The starting design is a 63-residue minibinder with two helices, set against the helical flagellar protein FlgN from Leptospira.

Target: MSDLNSIHPDQSLIVLYGDKILLLDQLISNQKRQIEVFGFGDGEGAAKIEDSNLKIIHQLCSLDRLIEKTEEAVPQTSQLIELTEILFQKMEESRLLHSQTEKKMKEILKEYQKELNQVQVQIQLKRHLRQDYWKTGTC

Starting binder: QQLPPSEVERLVPIIAFILRRLKNGGEYRRFFRDDDDDDDDKDDEEAVRLVAILLVILRRVAR

Predicted starting complex, target first:
Amino acid sequence: MSDLNSIHPDQSLIVLYGDKILLLDQLISNQKRQIEVFGFGDGEGAAKIEDSNLKIIHQLCSLDRLIEKTEEAVPQTSQLIELTEILFQKMEESRLLHSQTEKKMKEILKEYQKELNQVQVQIQLKRHLRQDYWKTGTC
Amino acid sequence: QQLPPSEVERLVPIIAFILRRLKNGGEYRRFFRDDDDDDDDKDDEEAVRLVAILLVILRRVAR
């Protein structure tokens, strides 16, 4: 059991980095599961996992604020450098998994490009007609 | 809009997920500390708008 307020700041930072690693591992696990369910065409499953991922990201953002504050008070040690290298590798893995899902999203949208183009044309036609209607009076 | 009804039913939750992901694009870019500019935000807004309208159309067809 650690007590961040009563321990040296470098010990507090070691604990905070450990907490970040744990949250990143949870996020990475979710991202791998999301890729799998999305690959099966389970959009609802992917959306539920997305809700969990955003909660973890918000926790990570809060944790990052505390880490940044603590880092200002702590000189780098070899142990802390090793932990930051692990953190960097976890962030890179998460980034690649995120990009993989985005690639799949783009592939799906490309398959329905005809429908998307038709929607875009109808929106621009409606905008043009509506804009002319109001614009003749206002500009 | 000549999609089979069974494909439309499957596609609705897929497109809804894509929409949710696009709406959160800026949050992900900030989290990953990706190099990000104002054009990325504008591209996201346009994509969100188009996909949202596609989702409305698909839901109407699914009924």

The binder's first helix makes most of the contacts. Its Ile14, Phe17 and Ile18 gather around target Phe38, its Arg20 and Arg21 pair with target Asp51 and Glu50, and its Tyr28, Phe31 and Phe32 cover a patch around target Ile57 and His98. The second helix reaches target Leu109 and Leu116.

All structures and binding effects here are computed, and none has been tested experimentally. Each round makes substitutions in the best design so far and is compared with it.

Q: Suppose I14V+V48I+I57R were present. Would the predicted binding be poorer?

A: No, better. Binder Val14 keeps isoleucine's contacts with target Phe38, Gly41 and Ile108, and position 48 stays off the interface. The longer, polar Arg57 rests against target Val119 and hydrogen-bonds to Gln122, a plausible source of the gain. All three substitutions carry forward.

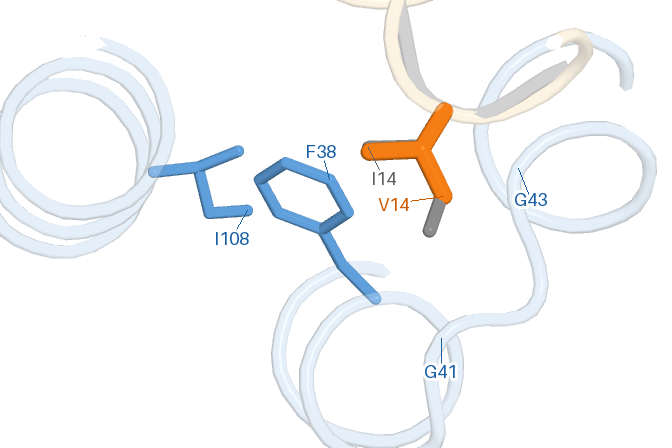
I14V beside target Phe38, Gly41 and Ile108, with the old side chain gray, the new orange and target residues blue. The close-ups each come from a single predicted structure, whose polar contacts are dashed; the discussion ignores those that don't recur across predictions.

Q: Does Q1N+F31S+F32E favour or disfavour modelled binding?

A: It strongly disfavours it. Binder Phe31 lay against target Leu27, Ile57, Leu60 and Met91, while serine only grazes Cys61. Glu32 gives up phenylalanine's hold on target Met91, Ser94, Arg95 and His98. Uncovering this largely nonpolar patch is the likely cost.

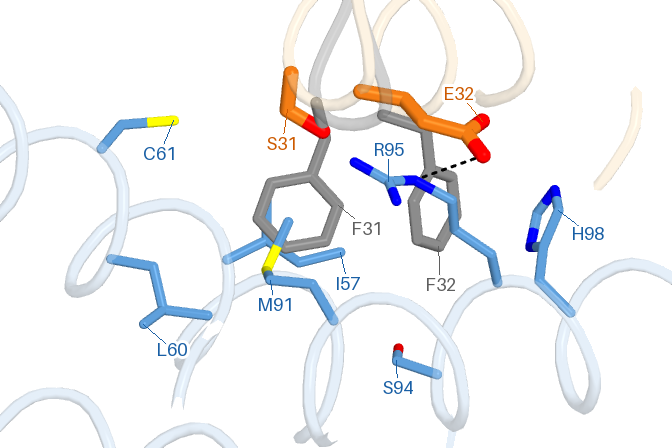
F31S+F32E near target Ile57, Leu60, Met91 and His98.

Q: What's the predicted effect of R20Y+R21Y+F32D?

A: Very negative. Both tyrosines touch the target, but neither can replace the arginines' salt bridges to its Asp51, Glu50 and Glu102. Binder Asp32 retains only target Arg95, and the whole binder shifts.

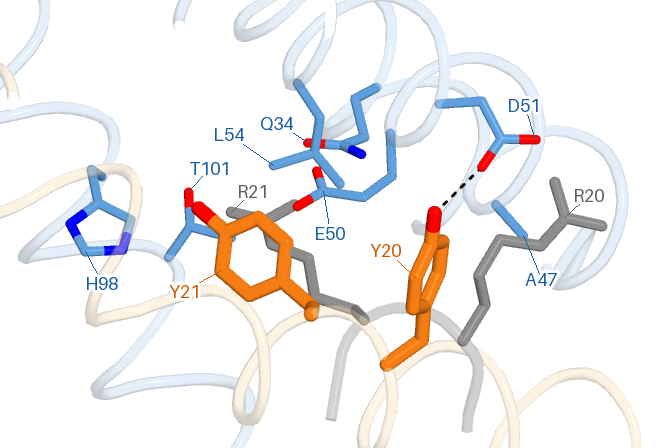
R20Y+R21Y around target Gln34, Glu50, Asp51 and His98.

Q: With F17M+R21N+L50G, would we expect a poorer binder?

A: Yes, a poorer one. Binder Met17 still meets target Phe38 but loses Gln34 and Thr101. Asn21 hydrogen-bonds to target Glu50 but forfeits both of arginine's salt bridges, and Gly50 leaves target Gln120. Any of these losses could contribute.

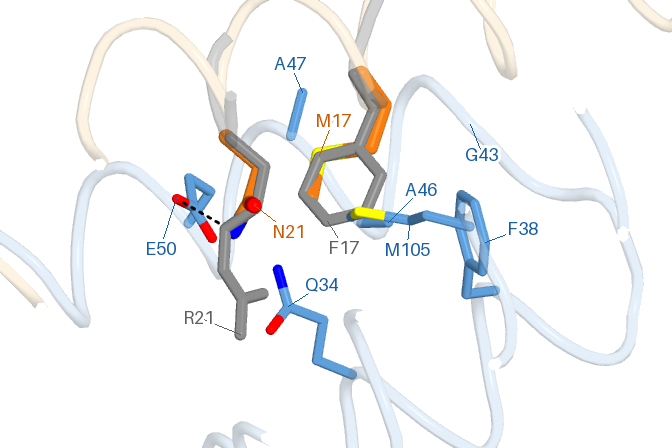
F17M+R21N near target Gln34, Phe38, Glu50 and Met105.

Q: Does R33G+L54Q+R57I help or hinder predicted binding?

A: It hinders it. Binder Gly33 drops a salt bridge to target Glu68, and Ile57 cannot hydrogen-bond to target Gln122. Binder Gln54 still touches target Leu116, though a polar amide probably suits that neighbour less than leucine does.

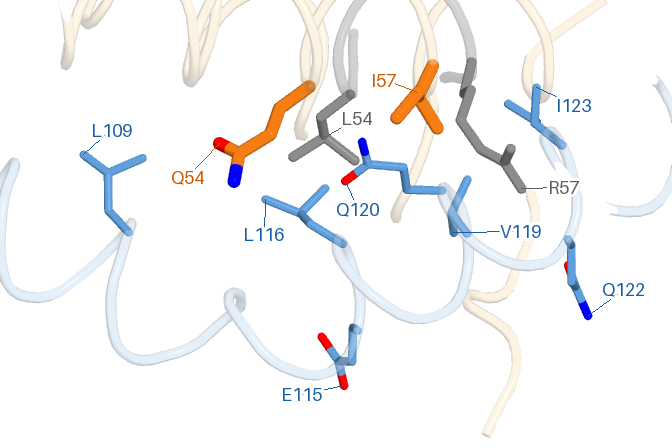
R57I+L54Q near target Leu116, Val119 and Gln122.

Q: What does Y28W+L54A+R57M do to computed binding?

A: The effect is negative. Binder Trp28 keeps the hydrogen bond to target Glu50 and adds Leu27, Gln31 and Asn53, though it leaves Leu54. On the binder's second helix, Ala54 offers target Leu116 less surface and Met57 loses the bond to target Gln122, perhaps outweighing the added contacts.

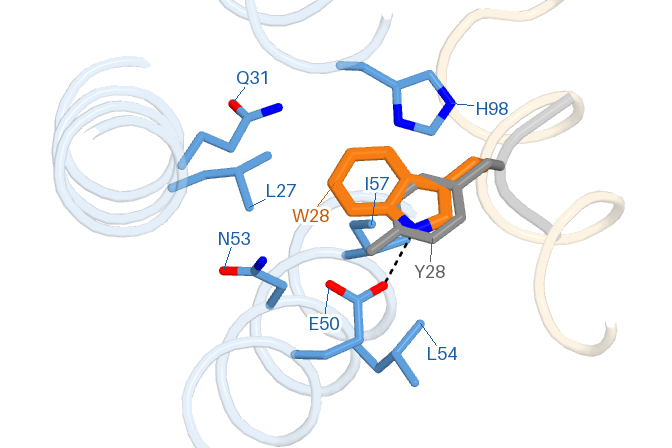
Y28W among target Leu27, Glu50, Ile57 and His98.

Q: Suppose the binder carried L11M+A16Q+D34I. Would predicted binding suffer?

A: No, it is about as good as before. Binder Met11 takes over leucine's contact with target Tyr112, and position 16 stays clear. Ile34 loses the salt bridge to target Arg95, and binder Glu7 its hydrogen bond to Tyr112, so neither link seems essential. The substitutions are not kept.

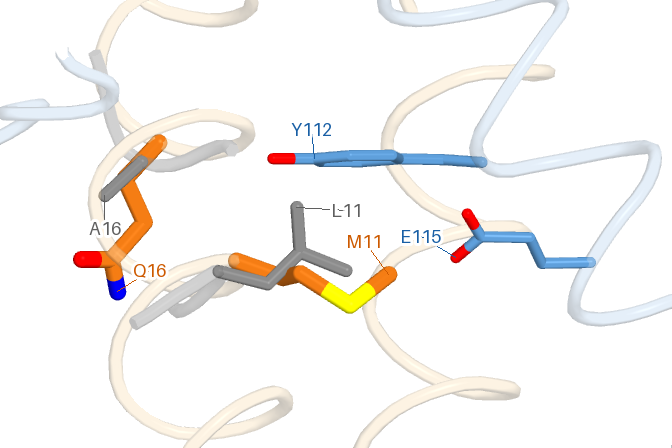
L11M+A16Q with target Tyr112 and Glu115.

Q: Is R20N+F32E+R57E favourable or unfavourable in the model?

A: Highly unfavourable. Binder Asn20 loses target Ala47, Glu50 and Asp51, Glu32 holds only target Arg95, and Glu57 loses the bond to target Gln122. Removing two positive charges and adding two negative ones may also suit this acid-bearing surface poorly.

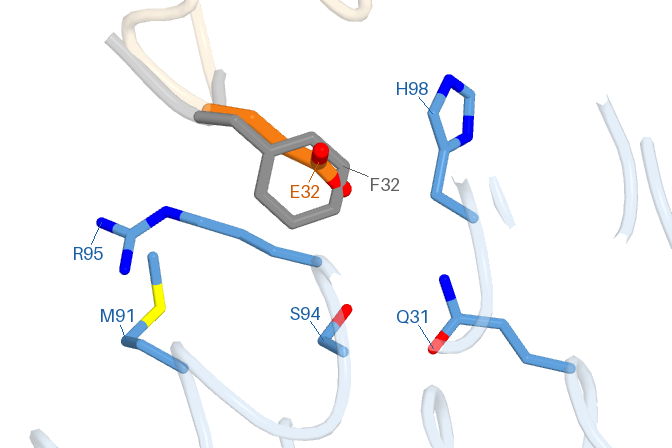
F32E beside target Met91, Ser94, Arg95 and His98.

Q: What effect on binding is predicted for F17N+I18F+F31Y?

A: A large negative one. Binder Asn17 retreats to target Ala46 and Ala47, abandoning Phe38 and other neighbours of the ring. Phe18 keeps isoleucine's partners, while Tyr31 gains a hydrogen bond to target Asp64 but loses Leu27. The binder shifts, possibly because it loses a ring at 17 and gains bulk at 18.

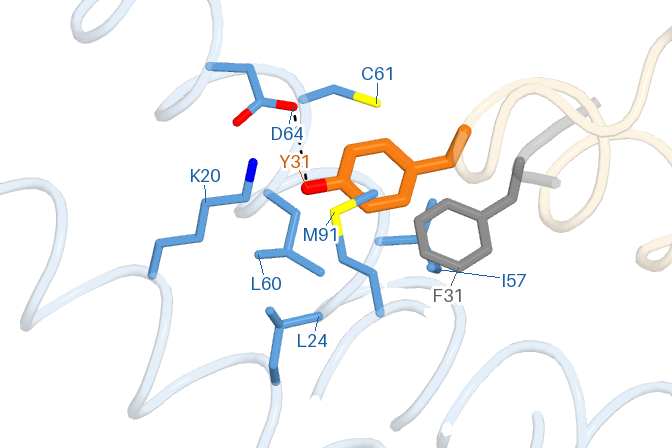
F31Y near target Ile57, Leu60, Asp64 and Met91.

Q: Would V14R+I18V+L50I make a poorer binder in the model?

A: No, about an equal one. Binder Arg14 keeps valine's partners, presumably using the hydrocarbon part of its side chain. Val18 loses target Phe38 and Ile108 but retains Met105 and Leu109, while Ile50 adds target Leu116 and Val119. Gains and losses may cancel, and the best design so far stands.

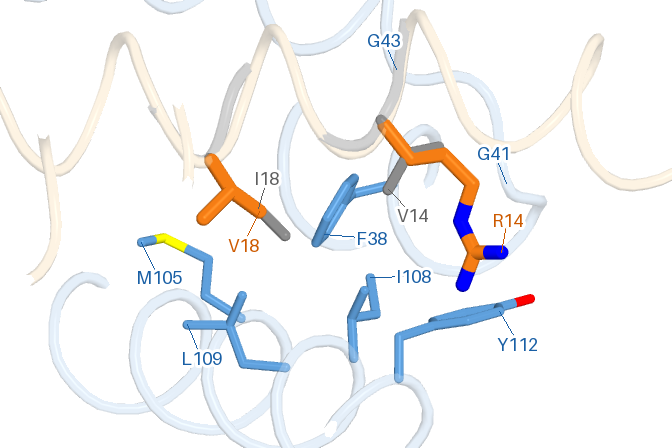
V14R+I18V near target Phe38, Met105, Ile108 and Leu109.

Q: Does I15A+N24Q+F32M work for or against predicted binding?

A: Against it. Binder Ala15 gives up a faint contact with target Leu109, and Gln24 loses asparagine's hydrogen bond to target Glu50. Met32 covers much of phenylalanine's patch but loses target Met91 and the backbone hydrogen bond with Arg95.

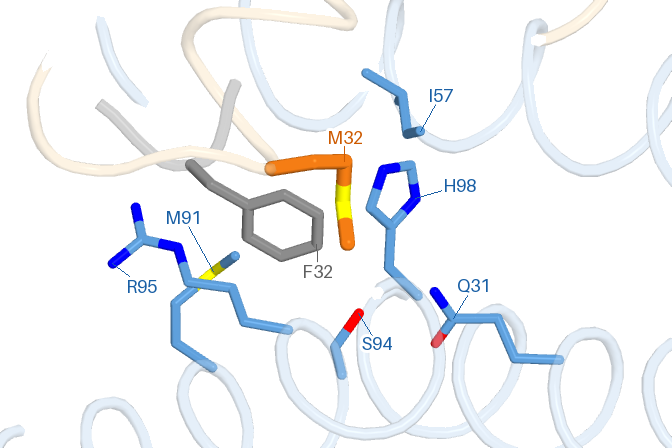
F32M near target Ile57, Ser94, Arg95 and His98.

Q: What's the expected effect of R10E+F17W+D34G on binding?

A: Strongly negative. Binder Trp17 keeps most of phenylalanine's partners and adds a hydrogen bond to target Glu50. Glu10 loses a marginal contact, Gly34 loses the bridge to target Arg95, and the binder's N-terminal end loosens from target Tyr112. These contacts do not readily explain so large a drop.

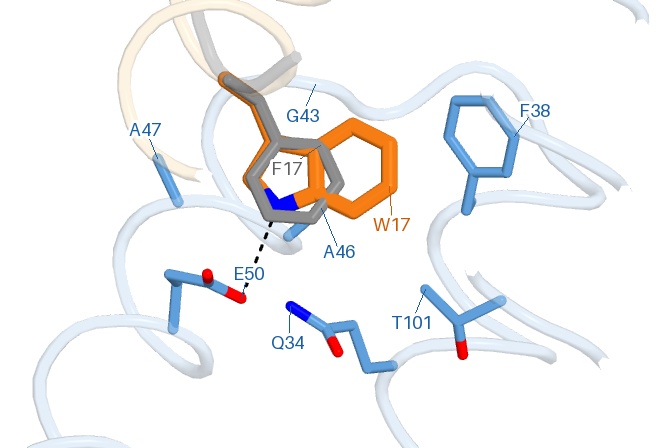
F17W among target Gln34, Phe38, Ala47 and Glu50.

Q: Suppose P13N+I18N+Y28E were introduced. Would modelled binding be poorer?

A: Yes, far poorer, and the binder can no longer be placed reliably. Its Pro13 sat against target Gly43 and Glu44, Ile18 in the hydrophobic patch by target Met105, and Tyr28 between target Glu50 and Ile57. The polar replacements probably undermine several footholds at once.

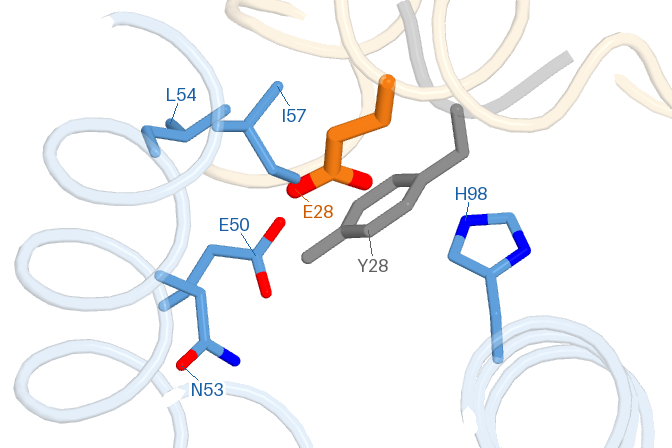
Y28E with target Glu50, Leu54, Ile57 and His98.

Q: Does F17D+I18P+R21S favour or disfavour computed binding?

A: It heavily disfavours it, leaving no trustworthy model of the complex. Binder Asp17 puts a charge where a ring met target Phe38, Ser21 cannot form arginine's salt bridges, and Pro18 is liable to disrupt the helix carrying both.

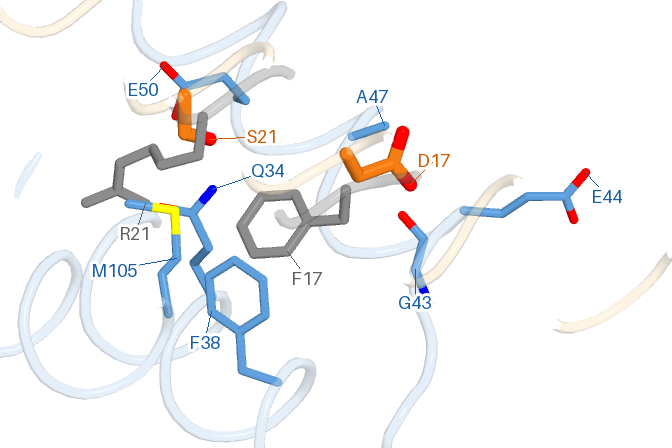
F17D+R21S with target Gln34, Phe38 and Glu50.

Q: What's the predicted effect of E27M+F32L+R49Q?

A: Neutral. Binder Leu32 preserves contact with target Ser94, Arg95 and His98, including the backbone hydrogen bond, so a ring seems optional here. Met27 trades target His58 for Leu54 and Ile57, and Gln49 removes a positive charge near target Arg127. None is carried forward.

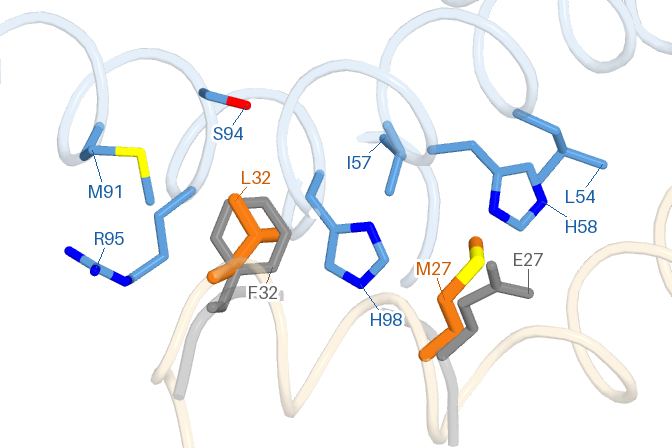
F32L+E27M near target Ile57, His58, Arg95 and His98.

Q: With Q1D+P5R+R20K, would the binder be predicted to do worse?

A: No, better. Binder Lys20 keeps the salt bridge to target Asp51 and lies against Ala47 and Glu50, without arginine's hydrogen bond to the Ala47 backbone. Asp1 only brushes target Lys114, and Arg5 makes no lasting contact. The contacts leave the gain unexplained, but this becomes the best design so far.

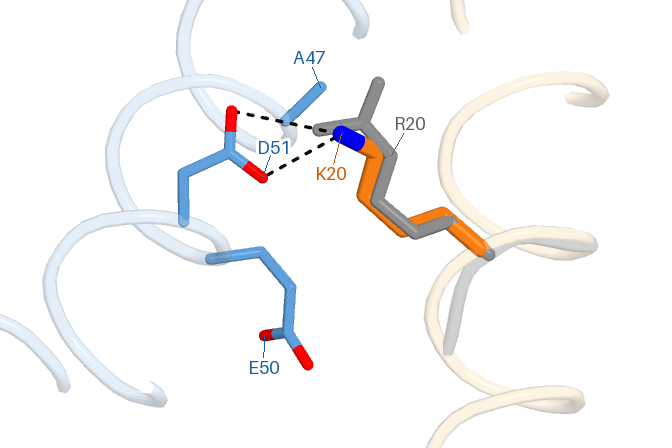
R20K beside target Ala47, Glu50 and Asp51.

Q: Does L11M+I15V+L54Q help or hurt modelled binding?

A: It hurts greatly. Binder Met11 and Val15 both touch target Tyr112, while binder Leu3 and Glu7 lose it. Gln54 again sets a polar group against target Leu116. That is a reasonable suspect, since L11M was tolerated earlier, but it is never tested alone.

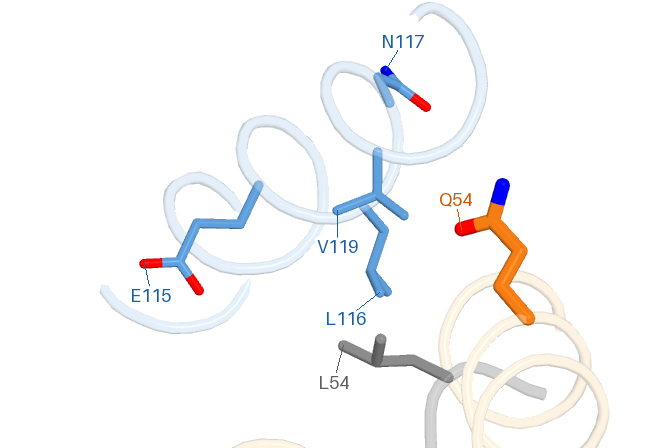
L54Q near target Glu115, Leu116 and Val119.

The best design overall combines I14V+V48I+I57R with Q1D+P5R+R20K. It is predicted to bind far better than the start, with a confidently modelled interface.

Final binder: DQLPRSEVERLVPVIAFILKRLKNGGEYRRFFRDDDDDDDDKDDEEAIRLVAILLVRLRRVAR

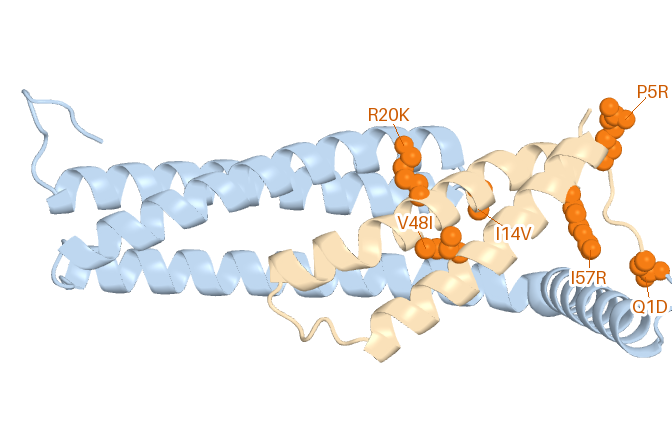
The final complex, with the target pale blue, the binder pale orange and side chains that differ from the start as orange spheres.

So what does FlgN want? Because substitutions come in groups, individual preferences are inferences, but the predictions favour a first helix with two nonpolar clusters and positive charge between them. One cluster uses binder Phe17 and an aliphatic residue at 18 against target Phe38, Met105 and Leu109, with more latitude at 14. The other uses binder Tyr28, Phe31 and phenylalanine or leucine at 32 against target Ile57, Met91 and His98. Between them, lysine or arginine at binder position 20 meets target Asp51, and Arg21 meets target Glu50 and Glu102.

On the second helix, the predictions favour binder Leu54 against target Leu116 and Arg57 by target Val119, although its hydrogen bond to Gln122 is absent from the final model. They argue against small polar or acidic residues in either cluster, loss of the central positive charges, proline in the middle of the first helix, and glutamine or alanine at binder position 54.